Target: DUF1653 domain-containing protein

Target sequence: MDTYEVVGCWFRHYKGGLYKVIGEVIHTETEEKLVTYEDQDGVLWARPKEMFFGNVAIDGKEIKRFTKIK

Starting nanobody (VHH), numbered sequentially along the chain: EVQLLESGGGEVQPGGSLRLSCAASGFTISEFFMSWYRQAPGKQREWVSVILKDGDTYYAESVKGRFTISRDNAKNTLYLQMSSLRAEDTAVYYCAKINSNIPSDGGEDGNYWGQGTLVTVKP

In silico complex, binder last:
Amino acid sequence: MDTYEVVGCWFRHYKGGLYKVIGEVIHTETEEKLVTYEDQDGVLWARPKEMFFGNVAIDGKEIKRFTKIK
Amino acid sequence: EVQLLESGGGEVQPGGSLRLSCAASGFTISEFFMSWYRQAPGKQREWVSVILKDGDTYYAESVKGRFTISRDNAKNTLYLQMSSLRAEDTAVYYCAKINSNIPSDGGEDGNYWGQGTLVTVKP
């Protein structure tokens, strides 16, 4: 997934929170790519890109960690 | 204390309409993202719609064009106008206050939920 294709889009976390993707950064120490996103209060968060666009296993099923809604 | 009380559910024929209400207390609904979810018998709860603080709205594909989320800030009440109802819309509908919790995989669901209102679309 190219993060910049979804900048400004809202995503629903599988536990119900909503977040807007702001961009992508590189962690200075690990050189890992992180997706940056904003919650409804304007707080910025970061998550490894592979985790942001990846799946979680819930009760034997794989579901998206974050699902695009815009 | 945060409370959400859904109402307006009932039985309806296919193609019919219903308006659900969610009376909120303990917080101001315009300060949070507010959402509707539903749960059909034997299925997991599924997201239906959300209204953002600025009033922008989004819908699950299965309801887009048939359902309209809205709010009345003076009454502190969230609405779901449902039209063109189908048998597959039969579910308990829940109002939700969306919280800005840390989006961790290990945390509890931070949203507040109402008790639900049953919508039954006759076969």

All structures and binding effects described here are computed predictions that only experiments could confirm.

## Step 1: F32Y and I102P

Computed against the starting design, F32Y with I102P is flat for binding, so the starting sequence remains the working design. In CDR1, either aromatic residue at position 32 only grazes target Gln40. In CDR3, Pro102 keeps the isoleucine's contact with target Trp45 and adds target Tyr19 and Tyr37. However, binder Pro103 stops packing against Trp45, and binder Asp105 against target Arg65, so gains and losses may cancel.

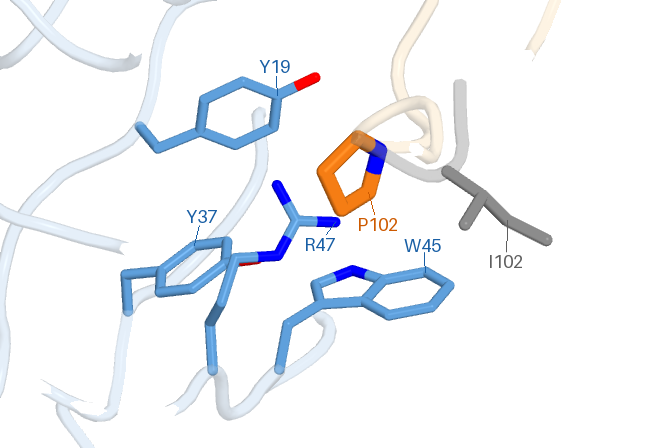
I102P, with the old side chain in gray, the new one in orange, and target Tyr19, Tyr37, Trp45 and Arg47 in blue. Here and below, any dashes link polar atoms that lie close in one sampled model; some don't hold up in repeat predictions, and the text doesn't count them.

## Step 2: F32L, Y58V and D109E

Benchmarked against the working design, the variant with F32L, Y58V and D109E ranks lower for predicted binding and is dropped. In CDR2, Tyr58 lies against target Trp10, Ile69 and Lys70, but the smaller valine no longer reaches Trp10. Binder positions 32 and 109 make little contact before or after. Binder Asp56 gains a salt bridge to Lys70, while binder Gly107 loses its backbone hydrogen bond to target Lys15. Lost aromatic packing is a plausible cause, although Y58V is not tested alone.

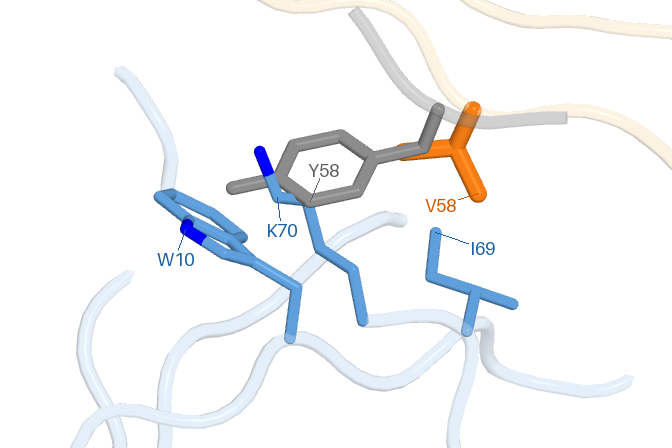
Y58V beside target Trp10, Ile69 and Lys70.

## Step 3: D105E

In the predictions, D105E appears to be neutral, and the aspartate stays. This CDR3 residue forms salt bridges with target Arg47 and Arg65. Glutamate preserves them, hydrogen bonds to target His13 and packs against target Tyr14. The site seems to accept either side-chain length as long as the negative charge remains.

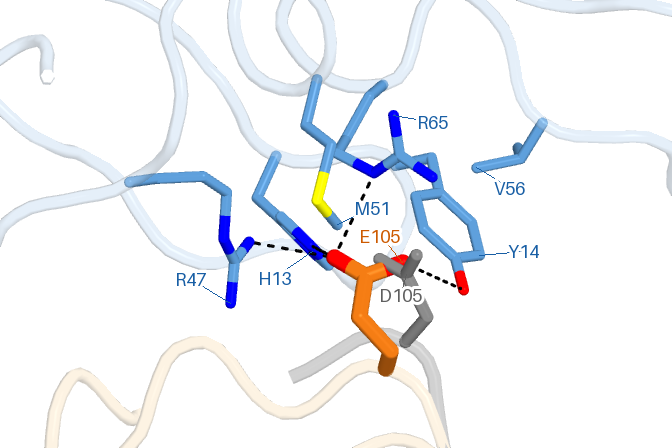
D105E among target His13, Tyr14, Arg47 and Arg65.

## Step 4: D105Y and D109E

The computed effect of D105Y with D109E is negative for binding, and neither is kept. Binder Tyr105 only brushes target Arg47, giving up the salt bridges to target Arg47 and Arg65 and the backbone hydrogen bonds to target Tyr14 and Lys15. Binder position 109 stays peripheral, so the likelier cause is the removal of an acid from between the arginines.

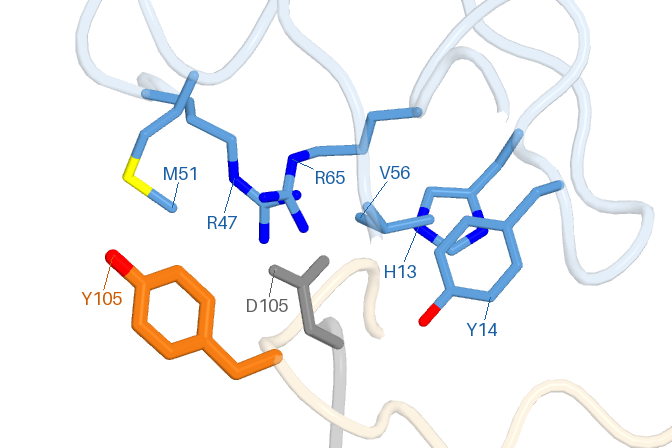
D105Y among target His13, Tyr14, Arg47 and Arg65.

## Step 5: N99D, D109R and N111D

Compared with the working design, the variant with N99D, D109R and N111D ranks far lower for predicted binding and is discarded. Beforehand, binder Asn99 lightly touches target Gly17 and Gln40, binder Asp109 grazes target Lys15, and binder Asn111 rests on target Gly16. The variant cannot be placed reliably on the target, so contacts cannot show which of these CDR3 charge changes matters.

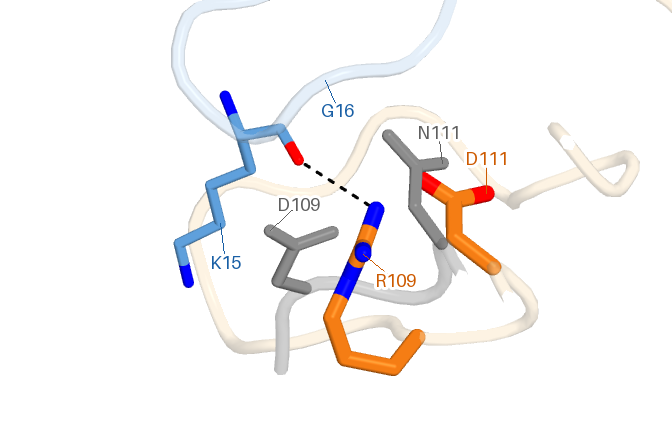
D109R and N111D with target Lys15 and Gly16.

## Step 6: D109Y

As modelled, D109Y appears to leave binding unchanged and is not adopted. Where the aspartate hardly meets the target, the tyrosine lies against target Lys15 and Gly16 and hydrogen bonds to the target backbone from Tyr14 to Gly16. The contacts do not explain why these additions bring no benefit.

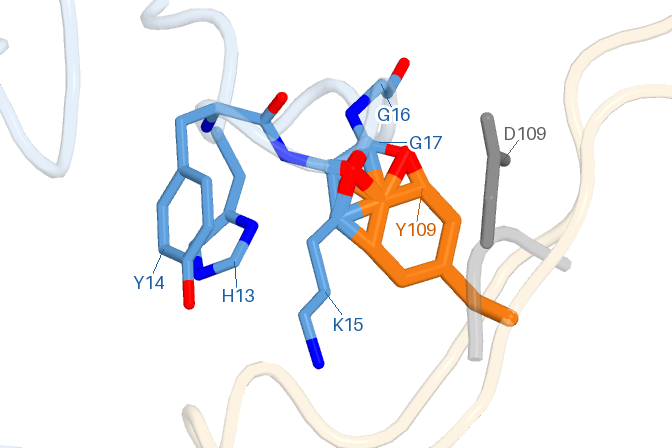
D109Y along the target segment from His13 to Gly17.

## Step 7: Y58F and N111V

Computed against the working design, Y58F with N111V is positive for binding, and both replacements are carried forward. Binder Phe58 retains the packing against target Trp10, Ile69 and Lys70, suggesting that the hydroxyl is dispensable. Binder Val111 rests on target Gly16, as the asparagine does.

New backbone hydrogen bonds join binder Asn99 to target Gln40 and binder Gly110 to target Lys15, while that from binder Asn101 to target Tyr19 disappears. The branched valine may steady the end of CDR3, but the gain cannot be assigned to either replacement.

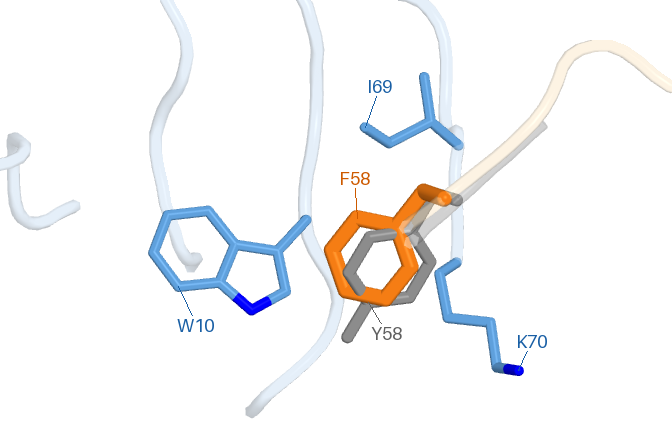
Y58F beside target Trp10, Ile69 and Lys70.

## Step 8: L52I, S100D and G107R

Benchmarked against the updated working design, the variant with L52I, S100D and G107R ranks lower for predicted binding and is set aside. Binder Ile52 still contacts target Trp10, and binder Arg107 keeps the backbone hydrogen bond to target Lys15. The clearest change is at binder position 100, where serine hydrogen bonds to target Asp41. Aspartate bonds to target Gln40 instead and brings its negative charge close to Asp41, so repulsion may contribute.

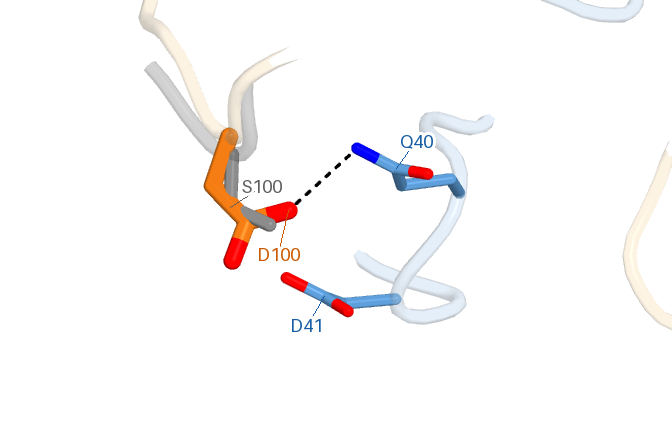
S100D next to target Gln40 and Asp41.

## Step 9: E108P

According to the calculations, E108P appears to be neutral, and the working design is unchanged. Both glutamate and proline at this CDR3 position make only glancing contact with target Lys15. Binder Asn101 regains its backbone hydrogen bond to target Tyr19, while binder Asp105 loses a hydrogen bond that it makes to target His13 in the working design, possibly an even trade.

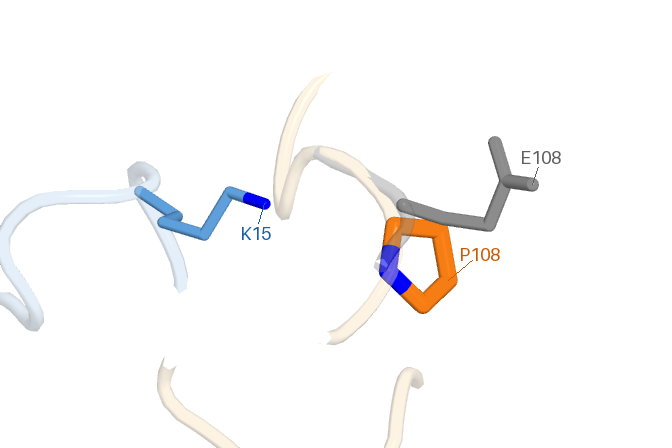
E108P near target Lys15.

## Step 10: N101V and V111N

The computed outcome of N101V with V111N is negative for binding, so the binder keeps Asn101 and Val111. Binder Val101 gains a backbone hydrogen bond to target Tyr19, and the restored Asn111 still meets target Gly16. Despite some added packing elsewhere, binder Asn99 loses its backbone bond to target Gln40, and binder Asp105 loses its bond to target His13 and its packing against target Tyr14. Together with step 7, this suggests that Val111 supports the loop, although N101V could also be responsible.

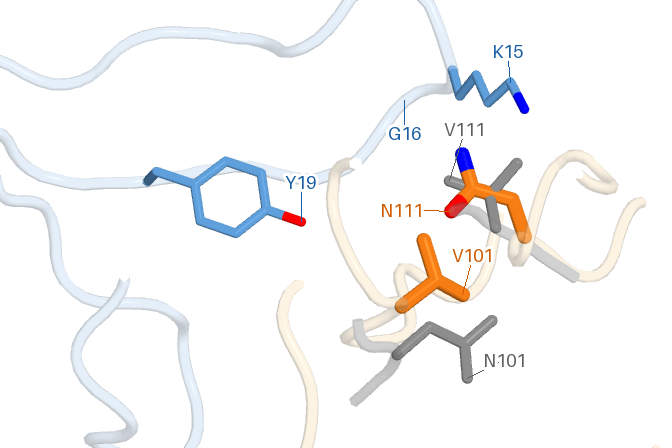
V111N and N101V with target Lys15, Gly16 and Tyr19.

## Step 11: F32Y and E108P

Set against the working design, the variant with F32Y and E108P ranks about equally for predicted binding and is not retained. Both binder positions stay at the fringe of the interface, 32 near target Gln40 and 108 near target Lys15. Binder Ile98 gains contact with target Gly17, while binder Asp105 again loses its bond to target His13.

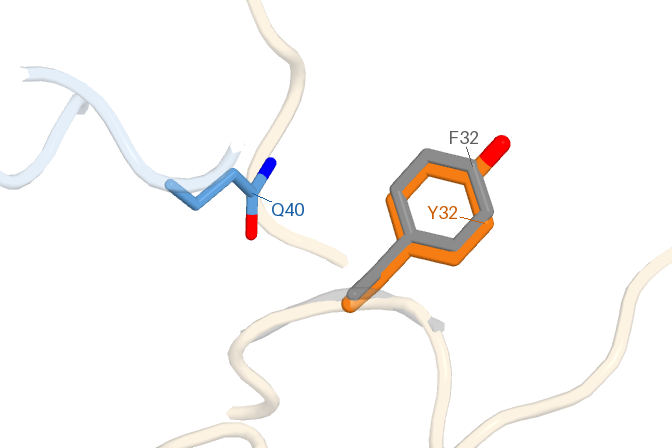
F32Y near target Gln40.

## Step 12: F32R, F33W and S104E

In the predictions, combining F32R, F33W and S104E appears to compromise binding, and none is kept. Each nevertheless adds contacts. Binder Arg32 forms a salt bridge with target Asp41, and binder Trp33 adds target Asp39 to the phenylalanine's partners, target Trp10, Leu18 and Gln40. Binder Glu104, replacing a scarcely engaged serine, pairs with target Arg47 and Arg65.

Meanwhile, binder Lys53 loses its own salt bridge to Asp41, and binder Pro103 loses contact with target Tyr19 and Tyr37. The new interactions may therefore displace more useful ones.

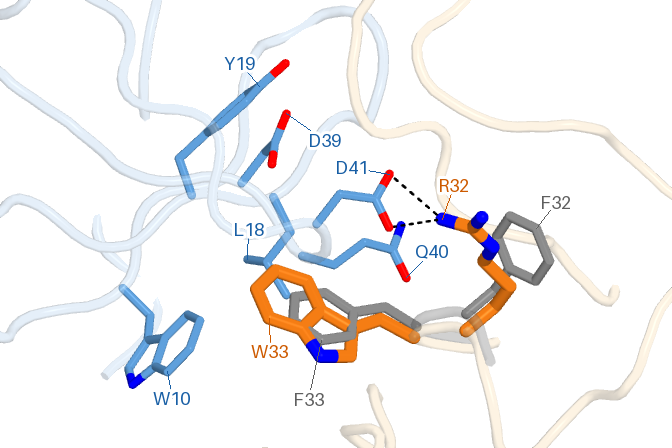
F33W and F32R with target Trp10, Leu18, Asp39, Gln40 and Asp41.

## Step 13: G110D

Computed against the working design, G110D is positive for binding and is carried forward. This CDR3 position keeps its backbone-to-backbone hydrogen bond with target Lys15, and the new side chain adds packing and a salt bridge to the same lysine. Nearby backbone bonds shift: binder Ser104 and Gly106 gain bonds to the target's Tyr14–Lys15 loop, while binder Asp105 releases Tyr14 and binder Gly107 releases Lys15. The gain belongs to this single replacement, probably through charge pairing at a position already held in place.

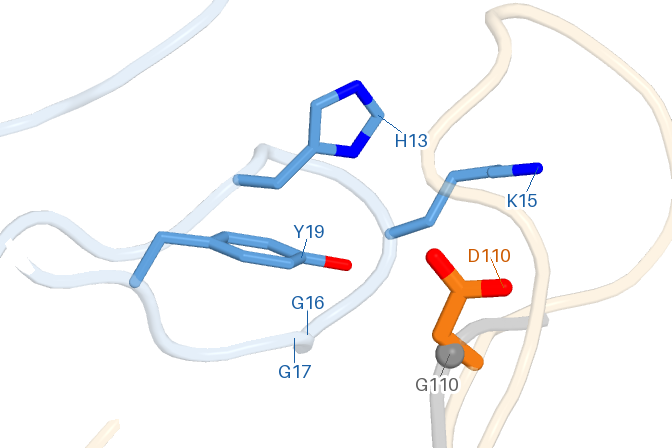
G110D beside target His13, Lys15, Gly16, Gly17 and Tyr19.

## Step 14: G106K

Benchmarked against the working design, the G106K variant ranks lower for predicted binding, and the glycine stays. Binder Gly106 makes backbone hydrogen bonds to target Tyr14 and Lys15. Lysine keeps only the latter, although binder Asp105 regains contact with Tyr14. The loop may need glycine's flexibility, or a positive charge may be unwelcome beside this basic part of the target.

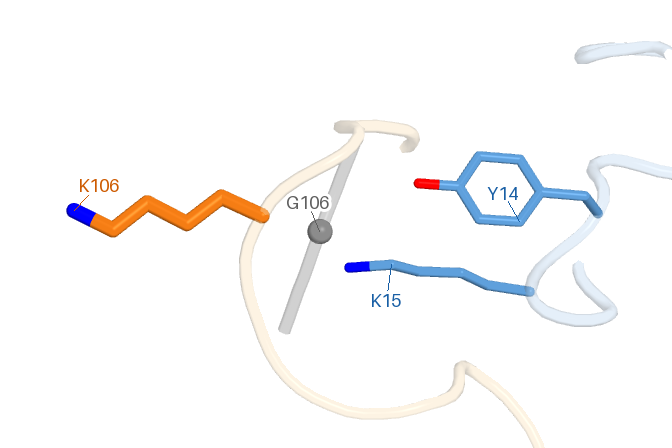
G106K beside target Tyr14 and Lys15.

## Step 15: I98V, I102P and E108P

As modelled, the combination of I98V, I102P and E108P appears to boost binding, and all three enter the working design. Binder Val98 keeps the backbone hydrogen bond to target Gln40, and its packing moves from target Leu18 to Gln40. Binder Pro102 maintains contact with target Trp45, binder Pro108 remains peripheral, and binder Pro103 gains a backbone bond to target His13.

Earlier variants containing either new proline are neutral, which hints at a role for Val98. However, the prolines might stiffen CDR3 usefully in this changed background, and no variant separates these explanations.

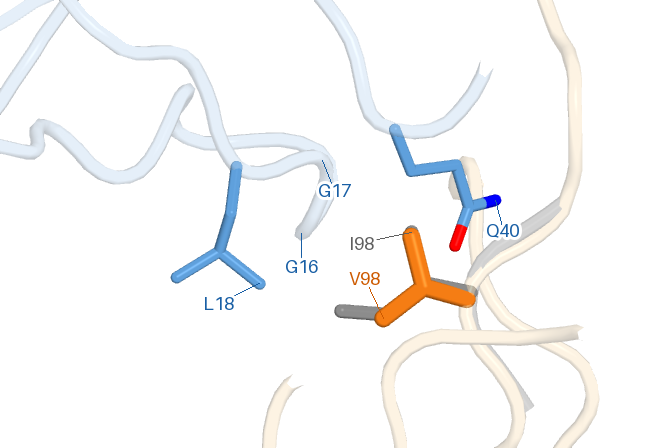
I98V among target Gly16, Gly17, Leu18 and Gln40.

## Step 16: P103L

The computed effect of P103L is negative for binding, and the proline is retained. Binder Pro103 nestles against target Tyr19, Tyr37 and Trp45, with backbone hydrogen bonds to target His13 and Arg47. Leucine makes no consistent target contact, and binder Ser104 and Gly106 also lose their bonds to the target's Tyr14–Lys15 loop. The compact proline ring probably both fits the aromatic cluster and shapes the adjoining backbone.

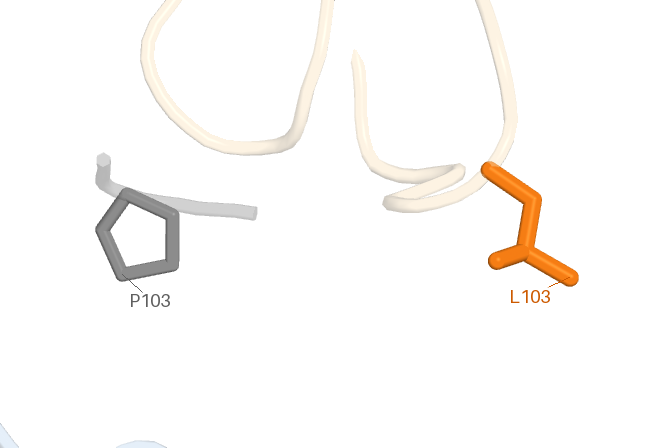
P103L, with the old binder superimposed on the new pose and no target residue near enough to draw.

## The resulting design and the target's preferences

The best design carries Y58F, I98V, I102P, E108P, G110D and N111V. It ranks far above the start for predicted binding, and its interface is modelled with confidence.

Final sequence: EVQLLESGGGEVQPGGSLRLSCAASGFTISEFFMSWYRQAPGKQREWVSVILKDGDTFYAESVKGRFTISRDNAKNTLYLQMSSLRAEDTAVYYCAKVNSNPPSDGGPDDVYWGQGTLVTVKP

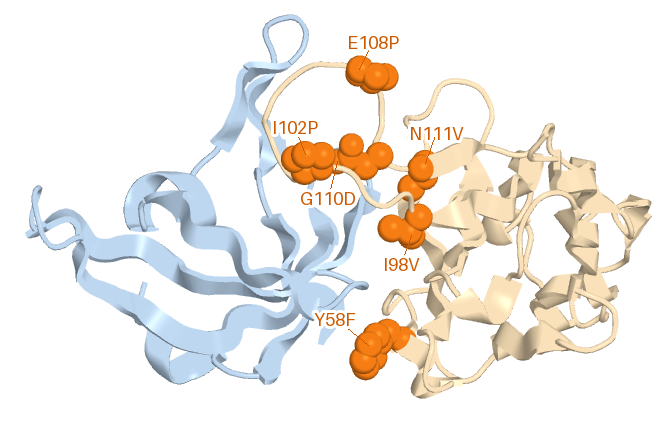
The final complex, with the target in pale blue, the binder in pale orange, and side chains that differ from the start as orange spheres.

The predictions favor a hydrophobic binder face over target Trp10, Leu18 and Ile69, supplied by Phe33, Trp47, Val50, Leu52 and an aromatic ring at position 58. In CDR3, they favor proline at 103 against the target's aromatic cluster and glycine at 106 beside target Tyr14 and Lys15. Valines at binder positions 98 and 111 and prolines at 102 and 108 are favored only as parts of combinations.

The preferred charges are local: aspartate or glutamate at binder position 105 for target Arg47 and Arg65, and aspartate at 110 for target Lys15. Target Asp41 is instead met by the binder's positive Lys53 and neutral Ser100.

The predictions disfavor leucine at binder position 103 and lysine at 106. With less certainty, because other replacements accompany them, they argue against losing the ring at 58, removing the acid at 105, placing an acid at 100, or changing the charges at 99, 109 and 111 together. Added contacts alone do not ensure better predicted binding, especially when established ones are lost in exchange.